Client: My target is a HEPN domain-containing protein from Halomonadaceae.

Target sequence: MPDRLLTIAQEQLDATPTDQARLRSAINRAYYAAFLTARAYCEQKQLPAGTGASHEKVIGSLIDRRDLARYGNQLNDMKRLRHKADYDWDRDVSHRDAKKTLKTCRELVAFFQLINPPAE

Starting binder: SDKIIAIIMAIMNINLALLDIIDRRSSSSDDDDDDDDDEDDEILDAIFDILDATWKIVEALIKQEQ

In silico complex, binder last:
Amino acid sequence: MPDRLLTIAQEQLDATPTDQARLRSAINRAYYAAFLTARAYCEQKQLPAGTGASHEKVIGSLIDRRDLARYGNQLNDMKRLRHKADYDWDRDVSHRDAKKTLKTCRELVAFFQLINPPAE
Amino acid sequence: SDKIIAIIMAIMNINLALLDIIDRRSSSSDDDDDDDDDEDDEILDAIFDILDATWKIVEALIKQEQ
């Protein structure tokens, strides 16, 4: 599922450099891919942020661990950009912002899947 | 193997550092803007090209470990 969200985000980004709806959609979907993957990791490892946990609980659980704090901080940065994309109507989102978000979230998804491989 | 996983982790750390540089140059301060956008754009585009190349390596190594 996270890989499909990243693929959809990439397609939205590739479709136009300037369409605000597509750029904002790409940011939202990329962030959600990273967030859901991080939350699943927390659930599997029985960290405080289990199923249904808020964005803040998931991010906090990652930041509290020294080995995960860098990735938690990156996820928090992407949460803020996703919030801008969803709710800040006064300023355009740049193609570069969407591109950065997609690449960051792709790295986050890959990281959490690497350290917690899906069952086969 | 353990060595391949360590290589993947090292590349991911490099990629996150590059993404940090992009974030700092594009969104850090609003009070005093830099005046030379053309060179910054070329540098940022080069960083994105590097990220695309390193991602292909990461993806291939992850598939090898699966």

Consultant: All structures and effects here are computed predictions, with nothing measured.

Client: Can I order the binder mutations L19T and D20E together without losing binding?

Consultant: No, predicted binding drops sharply. L19, in the binder's first helix, packs against target K103 and T104, while D20 only grazes Q74. The mutant has no reliable docked structure. Smaller, polar threonine may sacrifice that packing, but either mutation could be responsible.

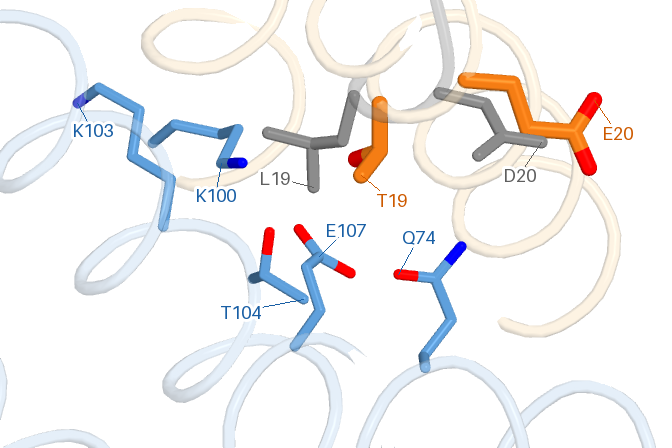
L19T and D20E overlaid on the earlier pose near Q74, K100, K103, T104 and E107, with old side chains gray, new ones orange and target residues blue. Each close-up shows one of several predicted models, with close polar atoms joined by dashes; the text follows the consensus of the predictions, so the two can differ.

Client: Could I50E give the starting binder a tighter hold?

Consultant: No, the predicted hold is far looser, with no dependable binding pose. I50, in the second helix, has no consistent target contact, so the interface doesn't explain this. Perhaps a charge there unsettles the binder's own fold.

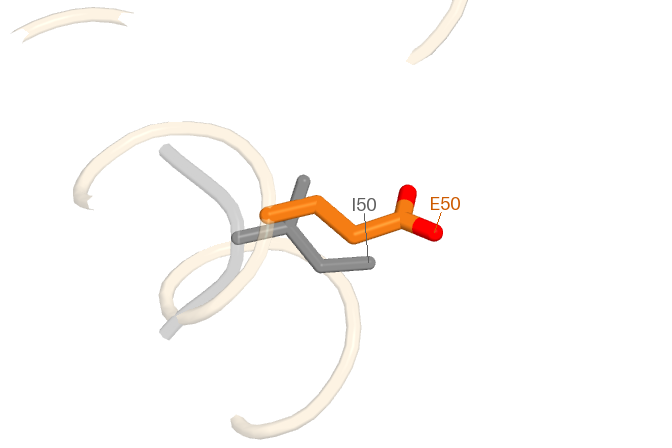
I50E overlaid on the earlier pose, with no target residue close enough to draw.

Client: Could I8F cost the binder some grip?

Consultant: Yes, the modelled grip loosens greatly. I8, in the first helix, rests against target L114, and the mutant cannot be placed with confidence. Phenylalanine is also hydrophobic, but its ring may be too bulky here.

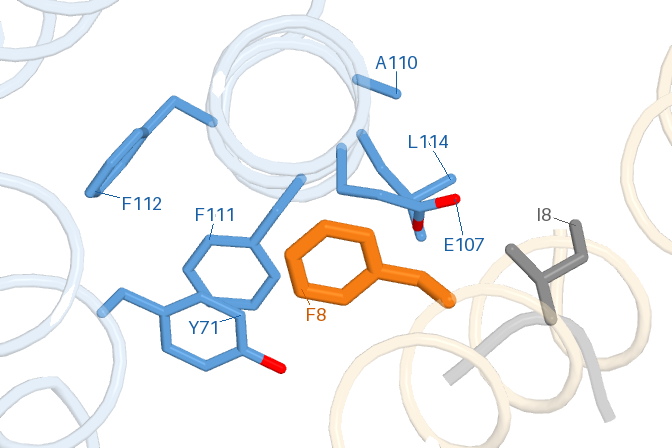
I8F overlaid on the earlier pose near target Y71, E107, A110, F111, F112 and L114.

Client: Would N15R be a step backward?

Consultant: Yes, predicted binding worsens drastically. The binder's N15 packs against target E107 and hydrogen-bonds to it. Arginine could in principle pair with that glutamate, yet no trustworthy pose emerges, suggesting that fit matters more than opposite charge.

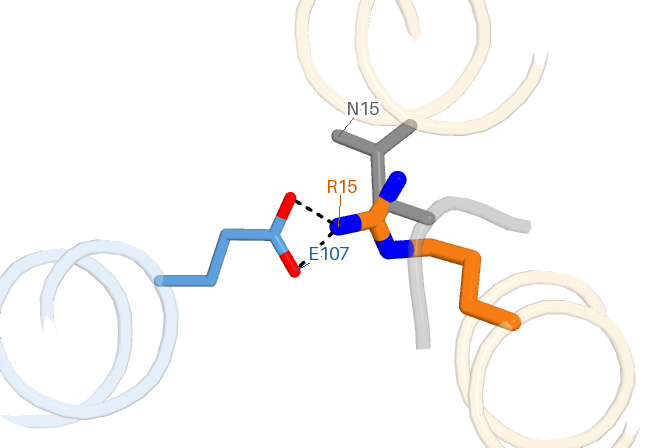
N15R beside target E107.

Client: Do N15S and D41L together make a better or a worse binder?

Consultant: A much worse one, by prediction, with no convincing pose. Serine may be too short to replace N15 against target E107, and leucine cannot keep the second helix's salt bridge from D41 to target R96. Their effects can't be separated.

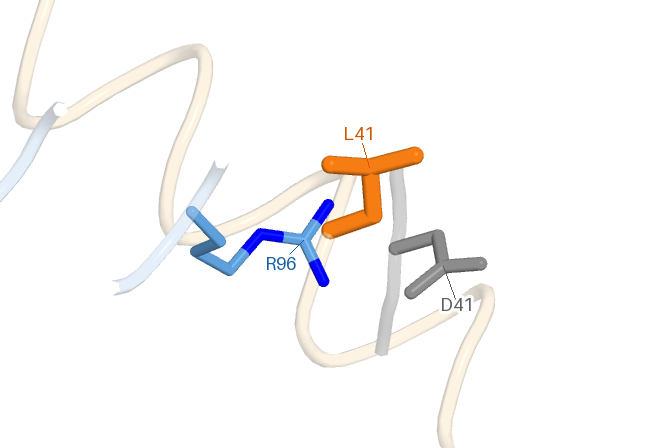
D41L overlaid on the earlier pose near target R96.

Client: Is binding lost with M9I?

Consultant: No, predicted binding is gained. M9, in the first helix, packs against target F111, whereas isoleucine touches both F111 and L114. The binder's L19 also picks up target K100, though N13 loses a hydrogen bond to R70. A branched, less flexible side chain seems to suit this hydrophobic patch. This becomes the best design so far, and I9 carries forward.

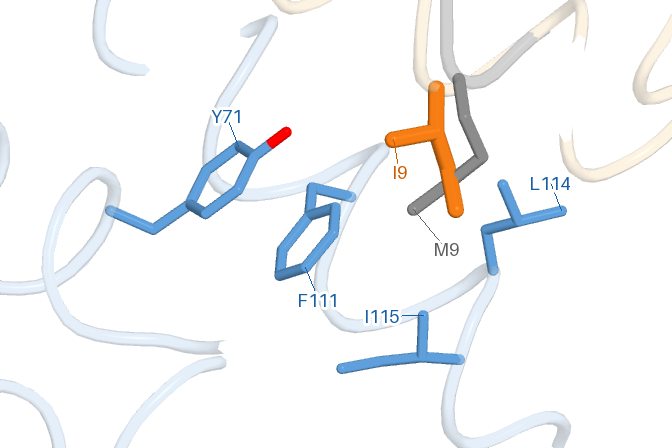
M9I near target Y71, F111, L114 and I115.

Client: Can I add L16T without worrying about binding?

Consultant: No, expect a steep drop. L16, midway along the first helix, lies against target R70, Y71 and Q74, and threonine misses Y71. The binder's I9 also loses F111, and L19 loses K100 and K103, although D41 gains packing against R96. Leucine's hydrophobic bulk probably seats the whole helix.

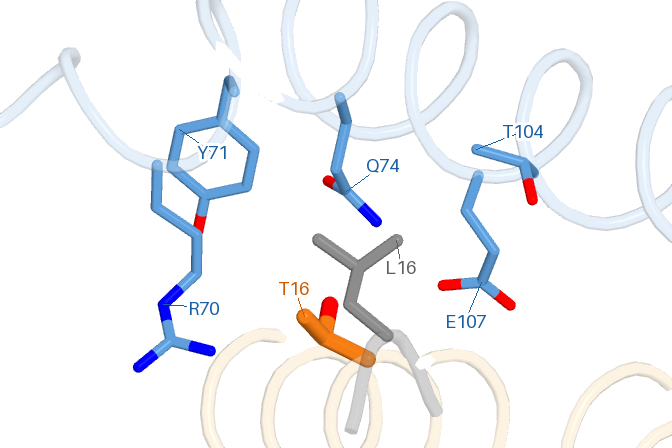
L16T near target R70, Y71, Q74, T104 and E107.

Client: Could W55E tighten the hold?

Consultant: No, the computed hold is looser. W55, in the second helix, covers target R106, E107 and A110. Glutamate instead forms salt bridges with K103 and R106, and the binder's M12 and L16 gain some packing. Those gains apparently don't repay the loss of the broad ring.

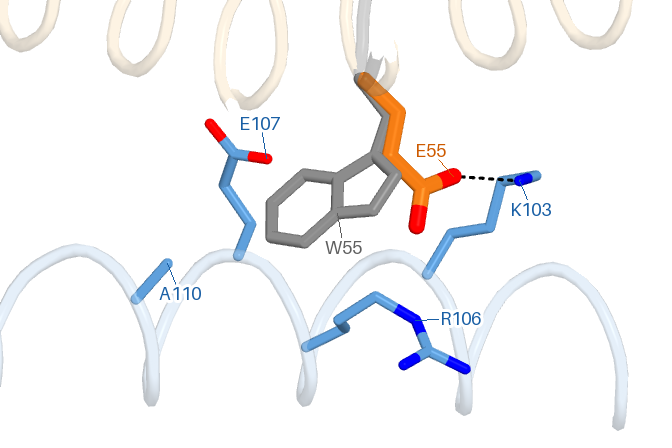
W55E near target K103, R106, E107 and A110.

Client: Could M12F weaken the grip?

Consultant: Yes, the predicted grip loosens. The binder's M12 sits against target A110 and F111. Phenylalanine keeps both and adds E107, but nearby I9 loses F111 and L114. The ring may wedge that part of the helix away from the target.

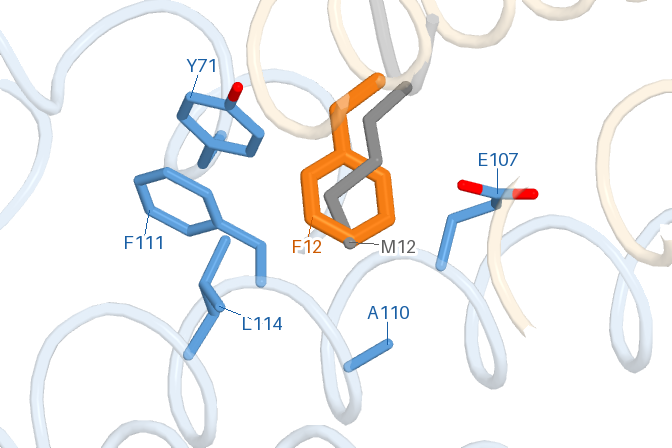
M12F near target Y71, E107, A110, F111 and L114.

Client: Would M12I with S27R set the binder back?

Consultant: No, the pair is a predicted step forward. I12 keeps methionine's contacts with target A110 and F111. S27, further along the first helix, had no lasting contact, while arginine forms a salt bridge with target D77, despite lying near the positive R80. The binder's L16 gains packing on T104 and E107 and a backbone hydrogen bond to Q74, while D20 loses its bond to Q74.

Compact packing and the new charge pair could both help, so neither mutation gets sole credit. Both carry forward with I9 in the best design so far.

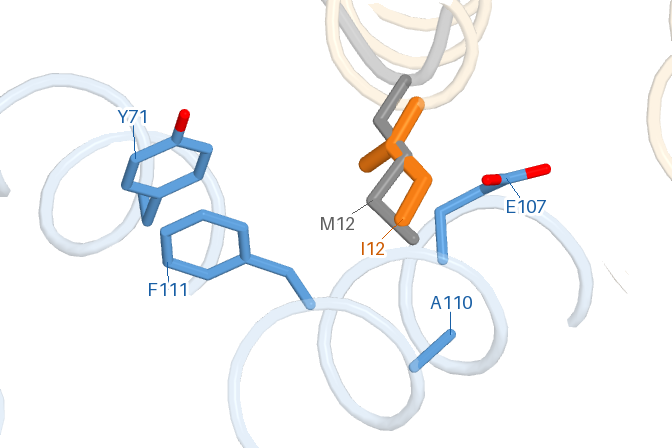
M12I near target Y71, E107, A110 and F111.

Client: Does S26E make that binder better or worse?

Consultant: Neither; predicted binding stays comparable. The binder's S26 hydrogen-bonds to target K100. Glutamate forms salt bridges with K100 and R96 and packs against R96, but also approaches the negative D97, which may cancel the benefit. S26 stays.

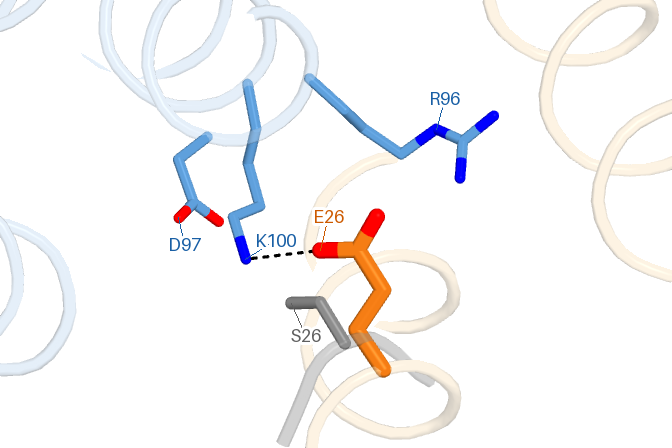
S26E near target R96, D97 and K100.

Client: Is binding lost with D2A plus I62R?

Consultant: Yes, computed binding declines. Binder position 2 has no regular target contact before or after. I62, late in the second helix, brushes target A110, and arginine instead hydrogen-bonds to Q113. Meanwhile, binder L16 loses T104 and S26 loses its bond to K100. The new bond may come with a poorer fit elsewhere, though neither mutation is isolated.

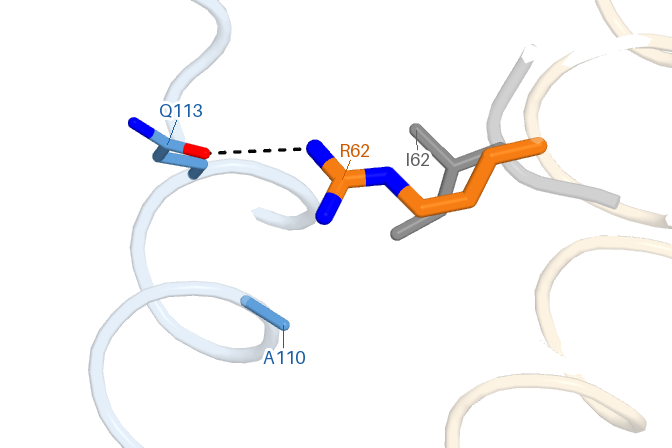
I62R near target A110 and Q113.

Client: Can I safely order D20N with L51I?

Consultant: No, binding likely drops, according to the prediction. Asparagine removes the binder's negative charge near target D77 but only skims Q74. L51, in the second helix, packs against target K103, whereas isoleucine makes just glancing contact with K103, R106 and E107. The bond from binder S26 to K100 also goes. Lost packing may outweigh any relief from repulsion, but the pair leaves that open.

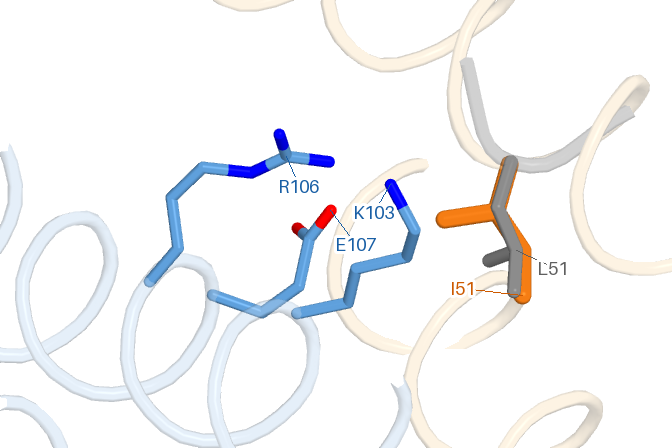
L51I near target K103, R106 and E107.

Client: Could I5K give a tighter hold?

Consultant: No, the modelled hold stays similar. Near the start of the first helix, both residues pack against target L114, lysine presumably through its hydrocarbon stem. The best design so far keeps I5.

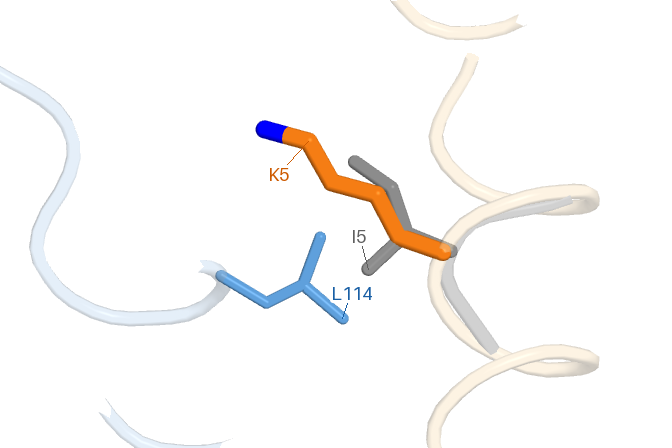
I5K beside target L114.

Client: Could N15I cost some grip?

Consultant: Yes, the predicted grip loosens severely, leaving no credible pose. Isoleucine is close to asparagine in size, but its side chain cannot hydrogen-bond to target E107. Taken with the arginine and serine mutants, this suggests the binder needs both the right reach and a hydrogen-bond donor here.

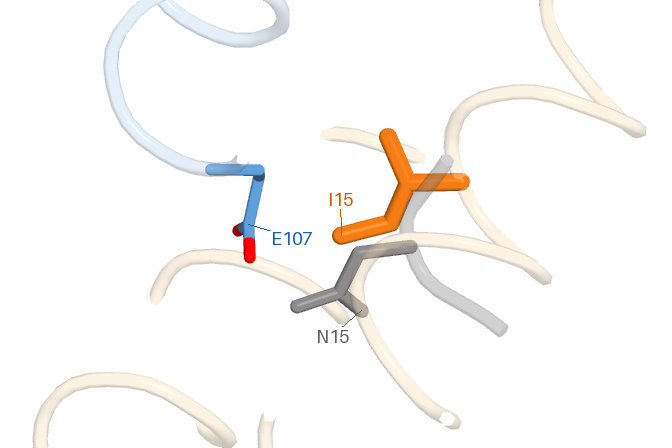
N15I overlaid on the earlier pose beside target E107.

Client: Would A17D with I50E be a step backward?

Consultant: Yes, predicted binding worsens. The binder's A17 hardly reaches target R70, while aspartate forms a salt bridge with it, and binder D20 gains bonds to R70 and Q74. However, L16 loses its contacts with Q74 and T104. E50 stays clear of the target, and since I50E alone hurt the starting design, A17D isn't necessarily to blame.

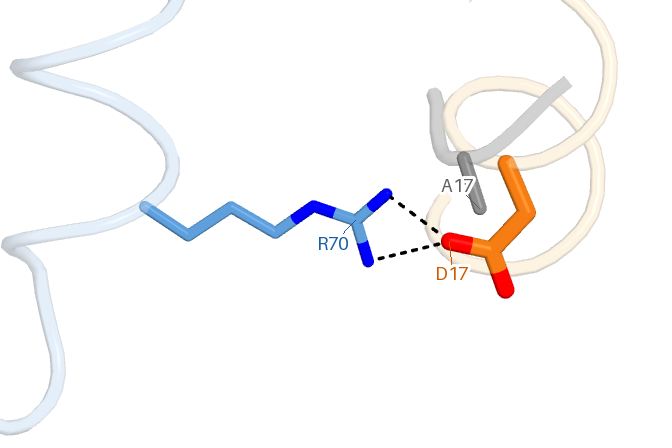
A17D beside target R70.

Client: Which design comes out best overall?

Consultant: The one with M9I, M12I and S27R. It has a confidently modelled interface and is predicted to bind far better than the start.

Its sequence is: SDKIIAIIIAIININLALLDIIDRRSRSSDDDDDDDDDEDDEILDAIFDILDATWKIVEALIKQEQ

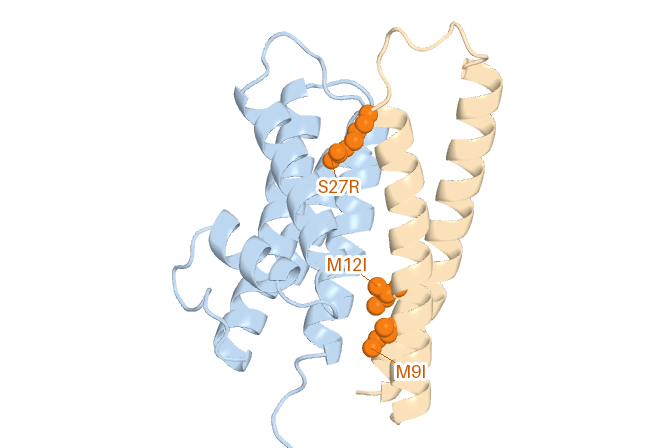
The final complex, with the target pale blue, the binder pale orange and side chains that differ from the start as orange spheres.

Client: What does this target want from a binder?

Consultant: The predictions favor compact hydrophobic side chains along the first helix: isoleucines at 8, 9 and 12 against target A110, F111 and L114, and leucines at 16 and 19 against the surface spanning Y71, Q74, K103 and T104. They also favor N15 bonding to target E107, and W55's broad ring over R106, E107 and A110.

In the second helix, F48 and L51 lie along target lysines, while D41, D45 and D52 pair with R96 or K103. The first helix adds D23 to target K100 and R27 to D77. None of those positions was changed alone, so their individual worth is uncertain. Binder positions 5 and 26 tolerate lysine and glutamate, respectively.

The predictions argue against phenylalanine at 8 or 12, threonine at 16, glutamate at 50, replacing N15, and trading hydrophobic packing for extra salt bridges.